# Designing a nanobody against an OmpR/PhoB-type domain

Our target is an OmpR/PhoB-type domain-containing protein from Actinomycetota.

Target sequence: MIVGEHKKMSSTTSGLSPQEHAVYSVLETHKGRVVSRYNLVREAQLTELSDRRCDALISAIRGHLGSDRIVTVRRRGWMLTD

Starting nanobody, numbered sequentially like the target: QVQLQESGGGLVQAGGSLRLSCAASGSIFSISEMGWYRQAPGKLRELVAAIDTGGSTDYADSVKGRFTISRDNAKNTVYLQMNSLKAEDTAVYYCNALQPEPVGLRAYWGQGTQVTVSS

Computed backbone of the complex, before any changes:
């Protein structure tokens, strides 16, 4: 992030942190498909992220989008829906 | 593409039973798992039961011993037998099917069927 003082909210997902936006973008690219935890963090380039921190990012995105937009598919991963 | 059609929901007294059905049609030969999720007002959608092509099952702790998932491969239909129903089982129940793809699993969902358990 080159301009910290100019972190502009430039989309309908404004208010998401850079890591939250990276996770959201992966889910959005695969909308309607279940994305595993492994593939989610790998494609978001957050491979150092703990499971708990990944869950926190999902929870934060739900707070911005509404709880109905992300479905947890047990033992498989998450899916962005519309 | 896969289409899912639920049936069997309704109003039932606590302690009663219902059987939900979900018929799958379309490109169904590659489905690896089917199951039931439920969502009560103000809550996240949660797994109830799932069954894979090998017959292996998975249940939410809250329904173990009361609910049974089964599959009729000839009819491409999964069933959820719900016994000893409780008020907290009141929810919309969604059929789900998972189809493997190179990037992950495609998920298909039915439109949902309401189950209401009265005291």
């Amino acid at each position: 992030m080159i301009v910290g003082e100019h972190k502009k909210m430039s989309s309908t997902t404004s208010g998401l942190s850079p890591q939250e936006h990276a996770v959201y973008s992966v889910l959005e690219t695969h909308k309607g498909r279940v994305v595993s935890r492994y593939n989610l963090v790998r494609e978001a380039q957050l491979t150092e992220l703990s499971d708990r921190r990944c869950d926190a990012l999902i929870s934060a995105i739900r707070g911005h989008l509404g709880s109905d937009r992300i479905v947890t598919v047990r033992r498989r991963g998450w899916m962005l829906t519309d | 593409q896969v289409q899912l059609q639920e049936s069997g929901g309704g109003l039932v007294q606590a302690g009663g039973s219902l059987r939900l059905s979900c018929a799958a049609s379309g490109s169904i030969f590659s489905i690896s798992e089917m199951g039931w999720y439920r969502q009560a007002p103000g809550k996240l959608r949660e797994l109830v039961a799932a069954i894979d092509t090998g017959g292996s099952t998975d249940y939410a702790d809250s329904v173990k011993g009361r609910f049974t998932i089964s599959r009729d491969n000839a009819k491409n239909t999964v069933y959820l037998q719900m016994n000893s129903l409780k008020a907290e089982d009141t929810a919309v129940y969604y059929c789900n099917a998972l189809q493997p793809e190179p990037v992950g699993l495609r998920a298909y969902w039915g439109q949902g069927t309401q189950v209401t358990v009265s005291s």

Every structure and outcome here reflects how a computer model sees the interface, and none comes from a lab measurement.

## Glu33Asp + Tyr59Lys

We begin with Glu33Asp in the binder's CDR1 and Tyr59Lys in CDR2, and predicted binding points downward. One substitution shortens an acid, and the other trades a ring for a positive charge. Neither design has a reliable pose, so contacts cannot tell us why. The starting sequence remains our baseline.

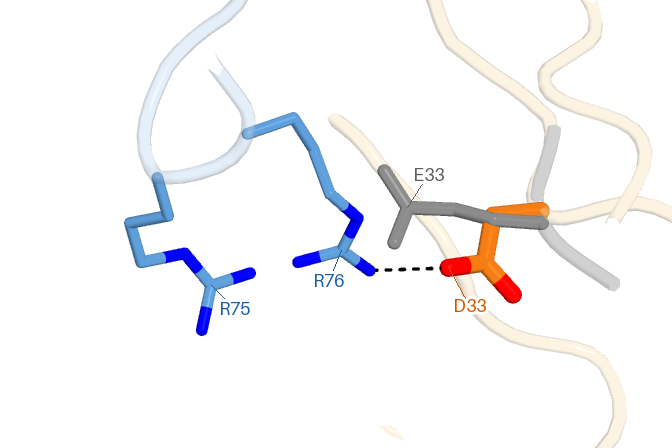
Glu33Asp near target Arg75 and Arg76, with the old side chain gray, the new one orange and target residues blue. These views use one predicted model apiece and draw its polar contacts as dashes; only those that persist from model to model count as bonds in the text.

## Leu98Ser + Val103Tyr

In silico, affinity declines with Leu98Ser + Val103Tyr. This CDR3 mutant swaps two hydrophobic side chains for a small polar one and a large aromatic one. Its placement is uncertain too, and we cannot divide the blame.

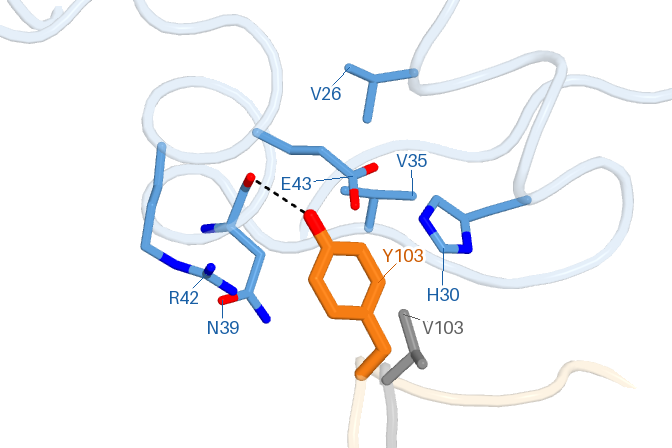
Val103Tyr with target Val26, His30, Val35, Asn39, Arg42 and Glu43.

## Leu98Ala

We evaluate Leu98Ala alone, and the computed call is unfavorable. There are still no trustworthy contacts, but both small replacements suggest that leucine's hydrophobic bulk is useful.

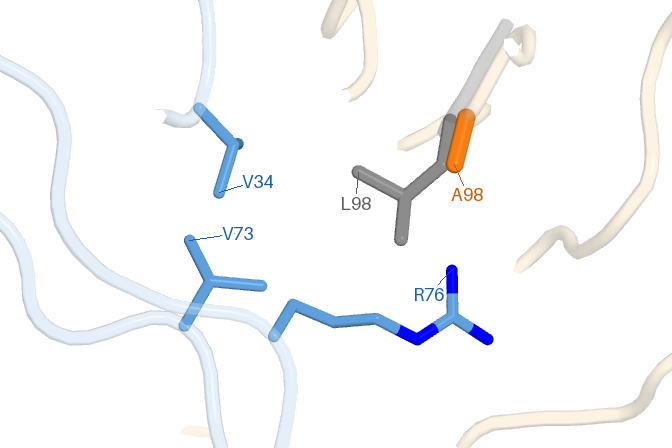
Leu98Ala with target Val34, Val73 and Arg76.

## Asp58Gln

If we put Asp58Gln into CDR2, binding is predicted to go up. A pose now emerges, with Gln58 just brushing target Arg74 and Arg75. Removing an acid beside arginines is an odd way to gain. Perhaps the longer, neutral amide fits better, though such light contact explains little. This mutant becomes the baseline.

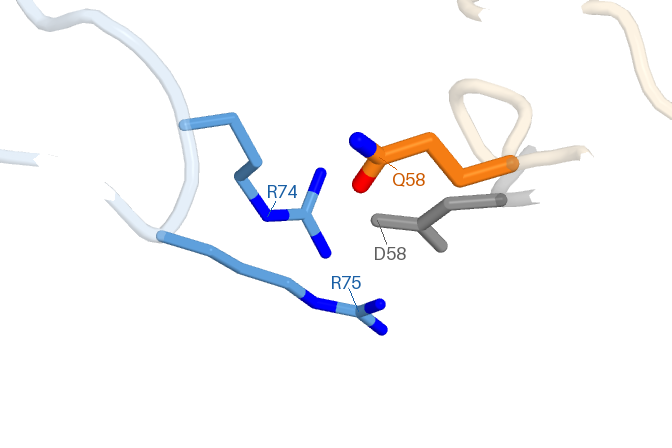
Asp58Gln beside target Arg74 and Arg75.

## Glu101Gly

For Glu101Gly in CDR3, the predicted direction is down. The baseline's Glu101 forms a salt bridge with target Arg33, while the mutant has no dependable pose. Glycine both removes the charge and loosens the loop, and either could matter. We keep Glu101.

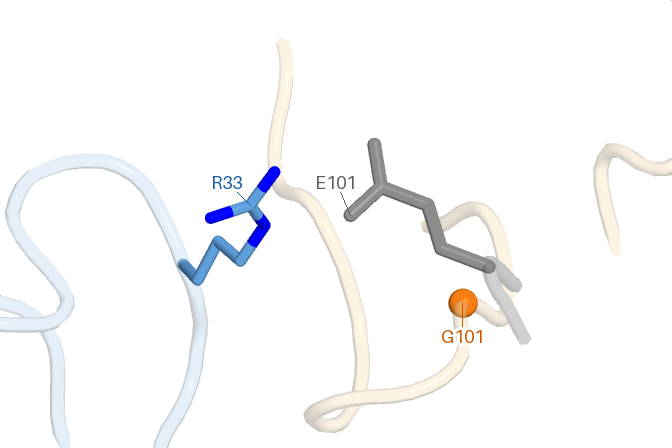
Glu101Gly beside target Arg33.

## Ala107Gly

With Ala107Gly, also in CDR3, modelled affinity improves over the baseline. Ala107 makes a backbone-to-backbone hydrogen bond with target Gly32 and rests against target Met79. Glycine keeps the bond and gives up the packing. My inference is that room or backbone freedom is worth more here than a methyl group. We carry Gly107 forward.

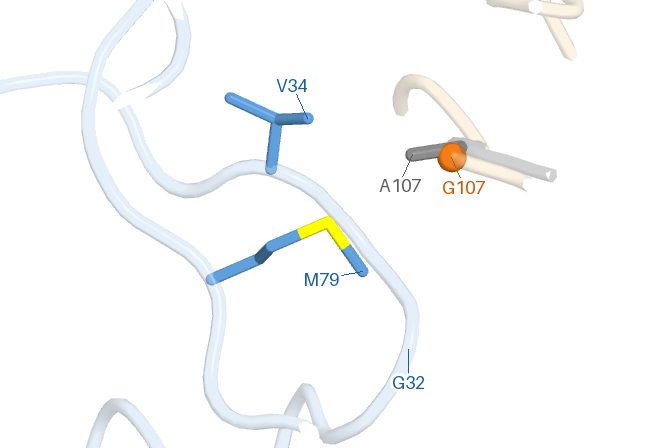
Ala107Gly with target Gly32, Val34 and Met79.

## Arg106Lys + Gly107Thr

Next comes Arg106Lys + Gly107Thr, and the predicted verdict is strongly unfavorable. In the baseline, Arg106 lies against target Arg33 despite their like charges, and both binder positions hydrogen-bond to the backbone of target Gly32. The mutant cannot be placed with confidence. Branched threonine may crowd this close approach, but lysine could contribute too.

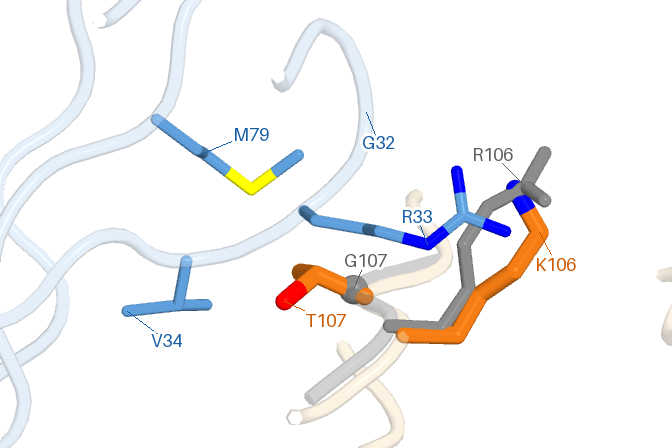
Arg106Lys + Gly107Thr laid onto the earlier pose, with target Gly32, Arg33, Val34 and Met79.

## Gly104Tyr

Make Gly104Tyr in CDR3, and binding is expected to rise. Glycine has no steady contact. Tyrosine hydrogen-bonds to target His30 and Glu43 and packs against His30, Arg33, Val35 and Asn39, while the binder's Glu101 gains packing on target Arg33. A broad ring with a polar tip seems well suited to this mixed surface. This is our new baseline.

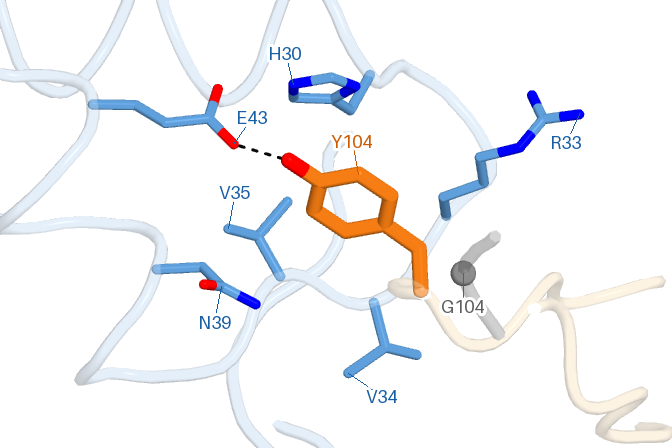
Gly104Tyr with target His30, Arg33, Val34, Val35, Asn39 and Glu43.

## Leu98Phe

Leu98Phe sends predicted binding sharply downward. Leu98 only grazes target Val34, Val73 and Arg76, yet with phenylalanine the pose becomes unreliable. Since smaller residues also fare worse, this position seems to need leucine's particular size and shape.

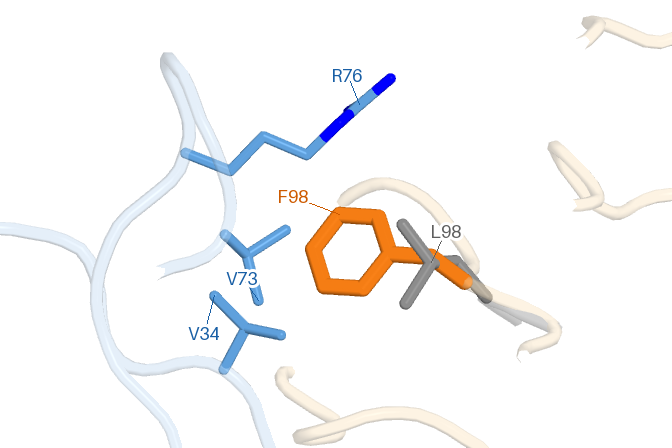
Leu98Phe laid onto the earlier pose, with target Val34, Val73 and Arg76.

## Glu33Met + Tyr104Pro

The computed affinity of Glu33Met + Tyr104Pro falls far below the baseline. The binder's Glu33 forms a salt bridge with target Arg76, which methionine cannot do. Proline removes the tyrosine's ring and hydroxyl and constrains the loop. No convincing pose remains, and either substitution could be responsible.

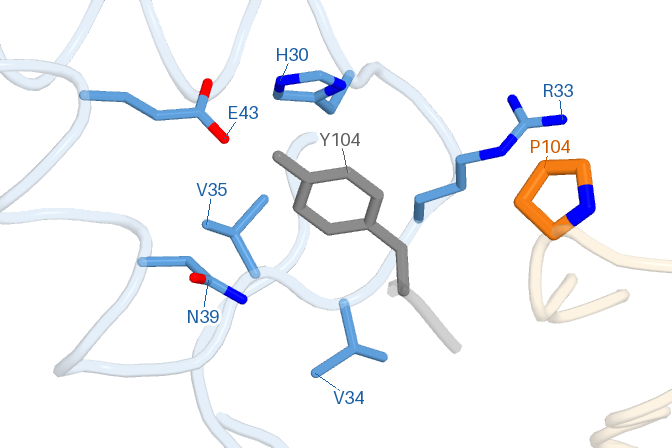
Tyr104Pro laid onto the earlier pose, with target His30, Arg33, Val34, Val35, Asn39 and Glu43.

## Gly107Pro

On Gly107Pro, the model's call is heavily unfavorable. Gly107 pairs its backbone with target Gly32, whereas the mutant has no settled placement. Proline lacks an amide hydrogen and restricts the backbone, so it plausibly spoils that pairing.

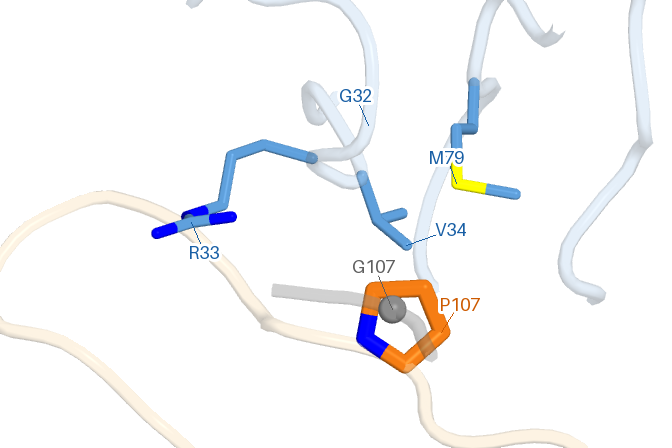
Gly107Pro with target Gly32, Arg33, Val34 and Met79.

## Glu101Asp + Arg106Trp

If we combine Glu101Asp + Arg106Trp, predicted binding goes up. Position 101 loses its salt bridge and packing with target Arg33, leaving no stable contact. Trp106 packs on that arginine as Arg106 did, but without the repelling charge. That relief may outweigh the lost bridge, although neither substitution is tested alone.

Other contacts shift as well. The binder's Tyr37 trades packing on target Val71 for a hydrogen bond to the Arg74 backbone, and its Leu44 moves from target Asp68 to Ser67. Leu98 now packs on target Val73, and Tyr104 loses its bond to target His30. Both substitutions enter the baseline.

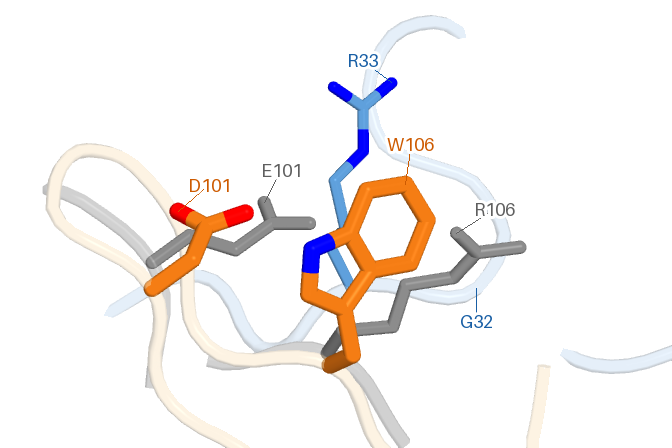
Glu101Asp + Arg106Trp with target Gly32 and Arg33.

## Leu98Pro

For Leu98Pro, the forecast for binding is steeply down. Leucine now packs against target Val73 and Arg76, and with proline the model finds no secure pose. Lost reach and a constrained backbone are both plausible causes.

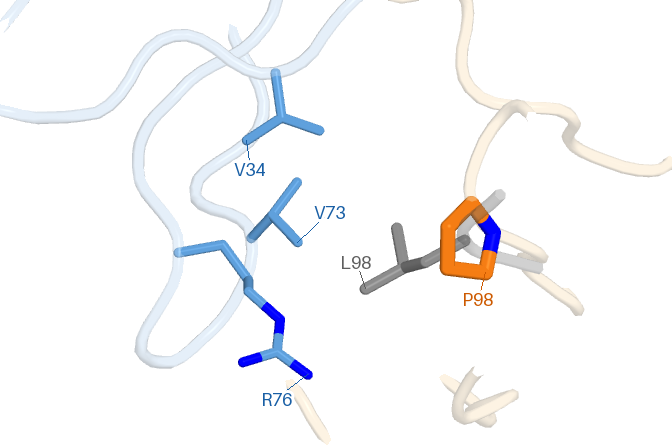
Leu98Pro laid onto the earlier pose, with target Val34, Val73 and Arg76.

## Tyr104Asp

In silico, Tyr104Asp has much weaker affinity than the baseline. Tyr104 at this stage hydrogen-bonds to target Arg33 and packs against it. Aspartate offers a complementary charge, yet the pose becomes uncertain, suggesting that the ring's surface matters more.

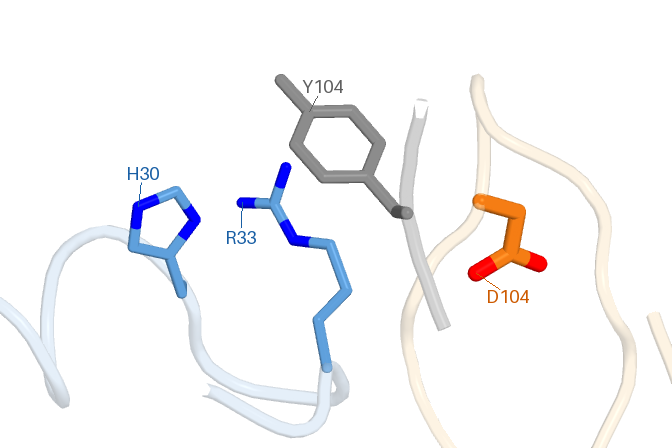
Tyr104Asp laid onto the earlier pose, with target His30 and Arg33.

## Glu33Asp

We now evaluate Glu33Asp by itself, and the prediction is markedly unfavorable. Both acids form a salt bridge with target Arg76, so the contacts do not explain the drop. Possibly the shorter side chain makes that bridge with poorer geometry.

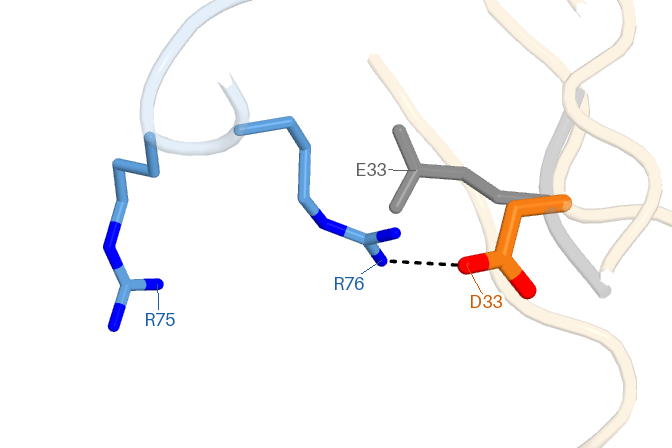
Glu33Asp beside target Arg75 and Arg76.

## Tyr104Val + Gly107Tyr

Apply Tyr104Val + Gly107Tyr, and binding is expected to fall a long way. Valine removes the ring that lies on target Arg33, while tyrosine adds bulk where the binder's backbone meets target Gly32. The mutant has no credible pose. Both readings fit earlier results, but we cannot separate them.

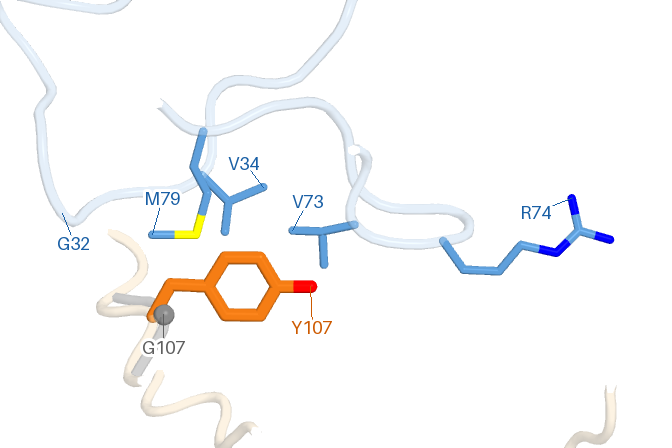
Gly107Tyr laid onto the earlier pose, with target Gly32, Val34, Val73, Arg74 and Met79.

## What this target wants

The best design carries Asp58Gln + Glu101Asp + Gly104Tyr + Arg106Trp + Ala107Gly. It has a confidently modelled interface and is predicted to bind far better than the start.

Final sequence: QVQLQESGGGLVQAGGSLRLSCAASGSIFSISEMGWYRQAPGKLRELVAAIDTGGSTQYADSVKGRFTISRDNAKNTVYLQMNSLKAEDTAVYYCNALQPDPVYLWGYWGQGTQVTVSS

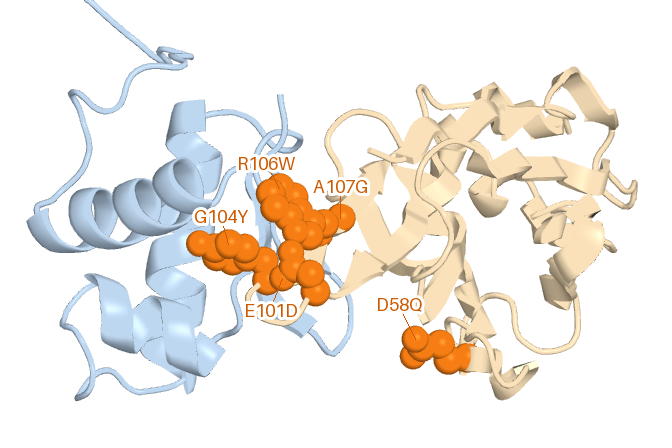
The whole final complex, with the target pale blue, the binder pale orange and side chains that differ from the start as orange spheres.

The predictions favor a CDR3 that pairs backbones with the target, through binder Leu105 to target Val34 and binder Gly107 to target Gly32. They favor aromatic rings against target Arg33: tyrosine at 104 and tryptophan at 106, the latter tested only alongside Asp101. Binder position 98 does best with leucine, against target Val73 and Arg76. Position 33 prefers glutamate for its salt bridge to Arg76, and position 58 prefers glutamine to aspartate, ending with a hydrogen bond to target Arg75.

The framework contributes too, though no mutant tests these contacts. Binder Tyr37 and Gln39 hydrogen-bond to the backbones of target Arg74 and Ser67, respectively. Binder Leu44, Arg45, Leu47 and Trp109 pack across target Arg62, Ser67, Val71, Arg74 and Met79.

The predictions argue against shrinking or enlarging binder Leu98, shortening Glu33, removing the ring at 104, placing glycine at 101, or putting proline or bulk at 107. Although this face of the target is rich in arginine, adding acid is no shortcut: the model appears to favor shape and backbone fit at least as much as opposite charge.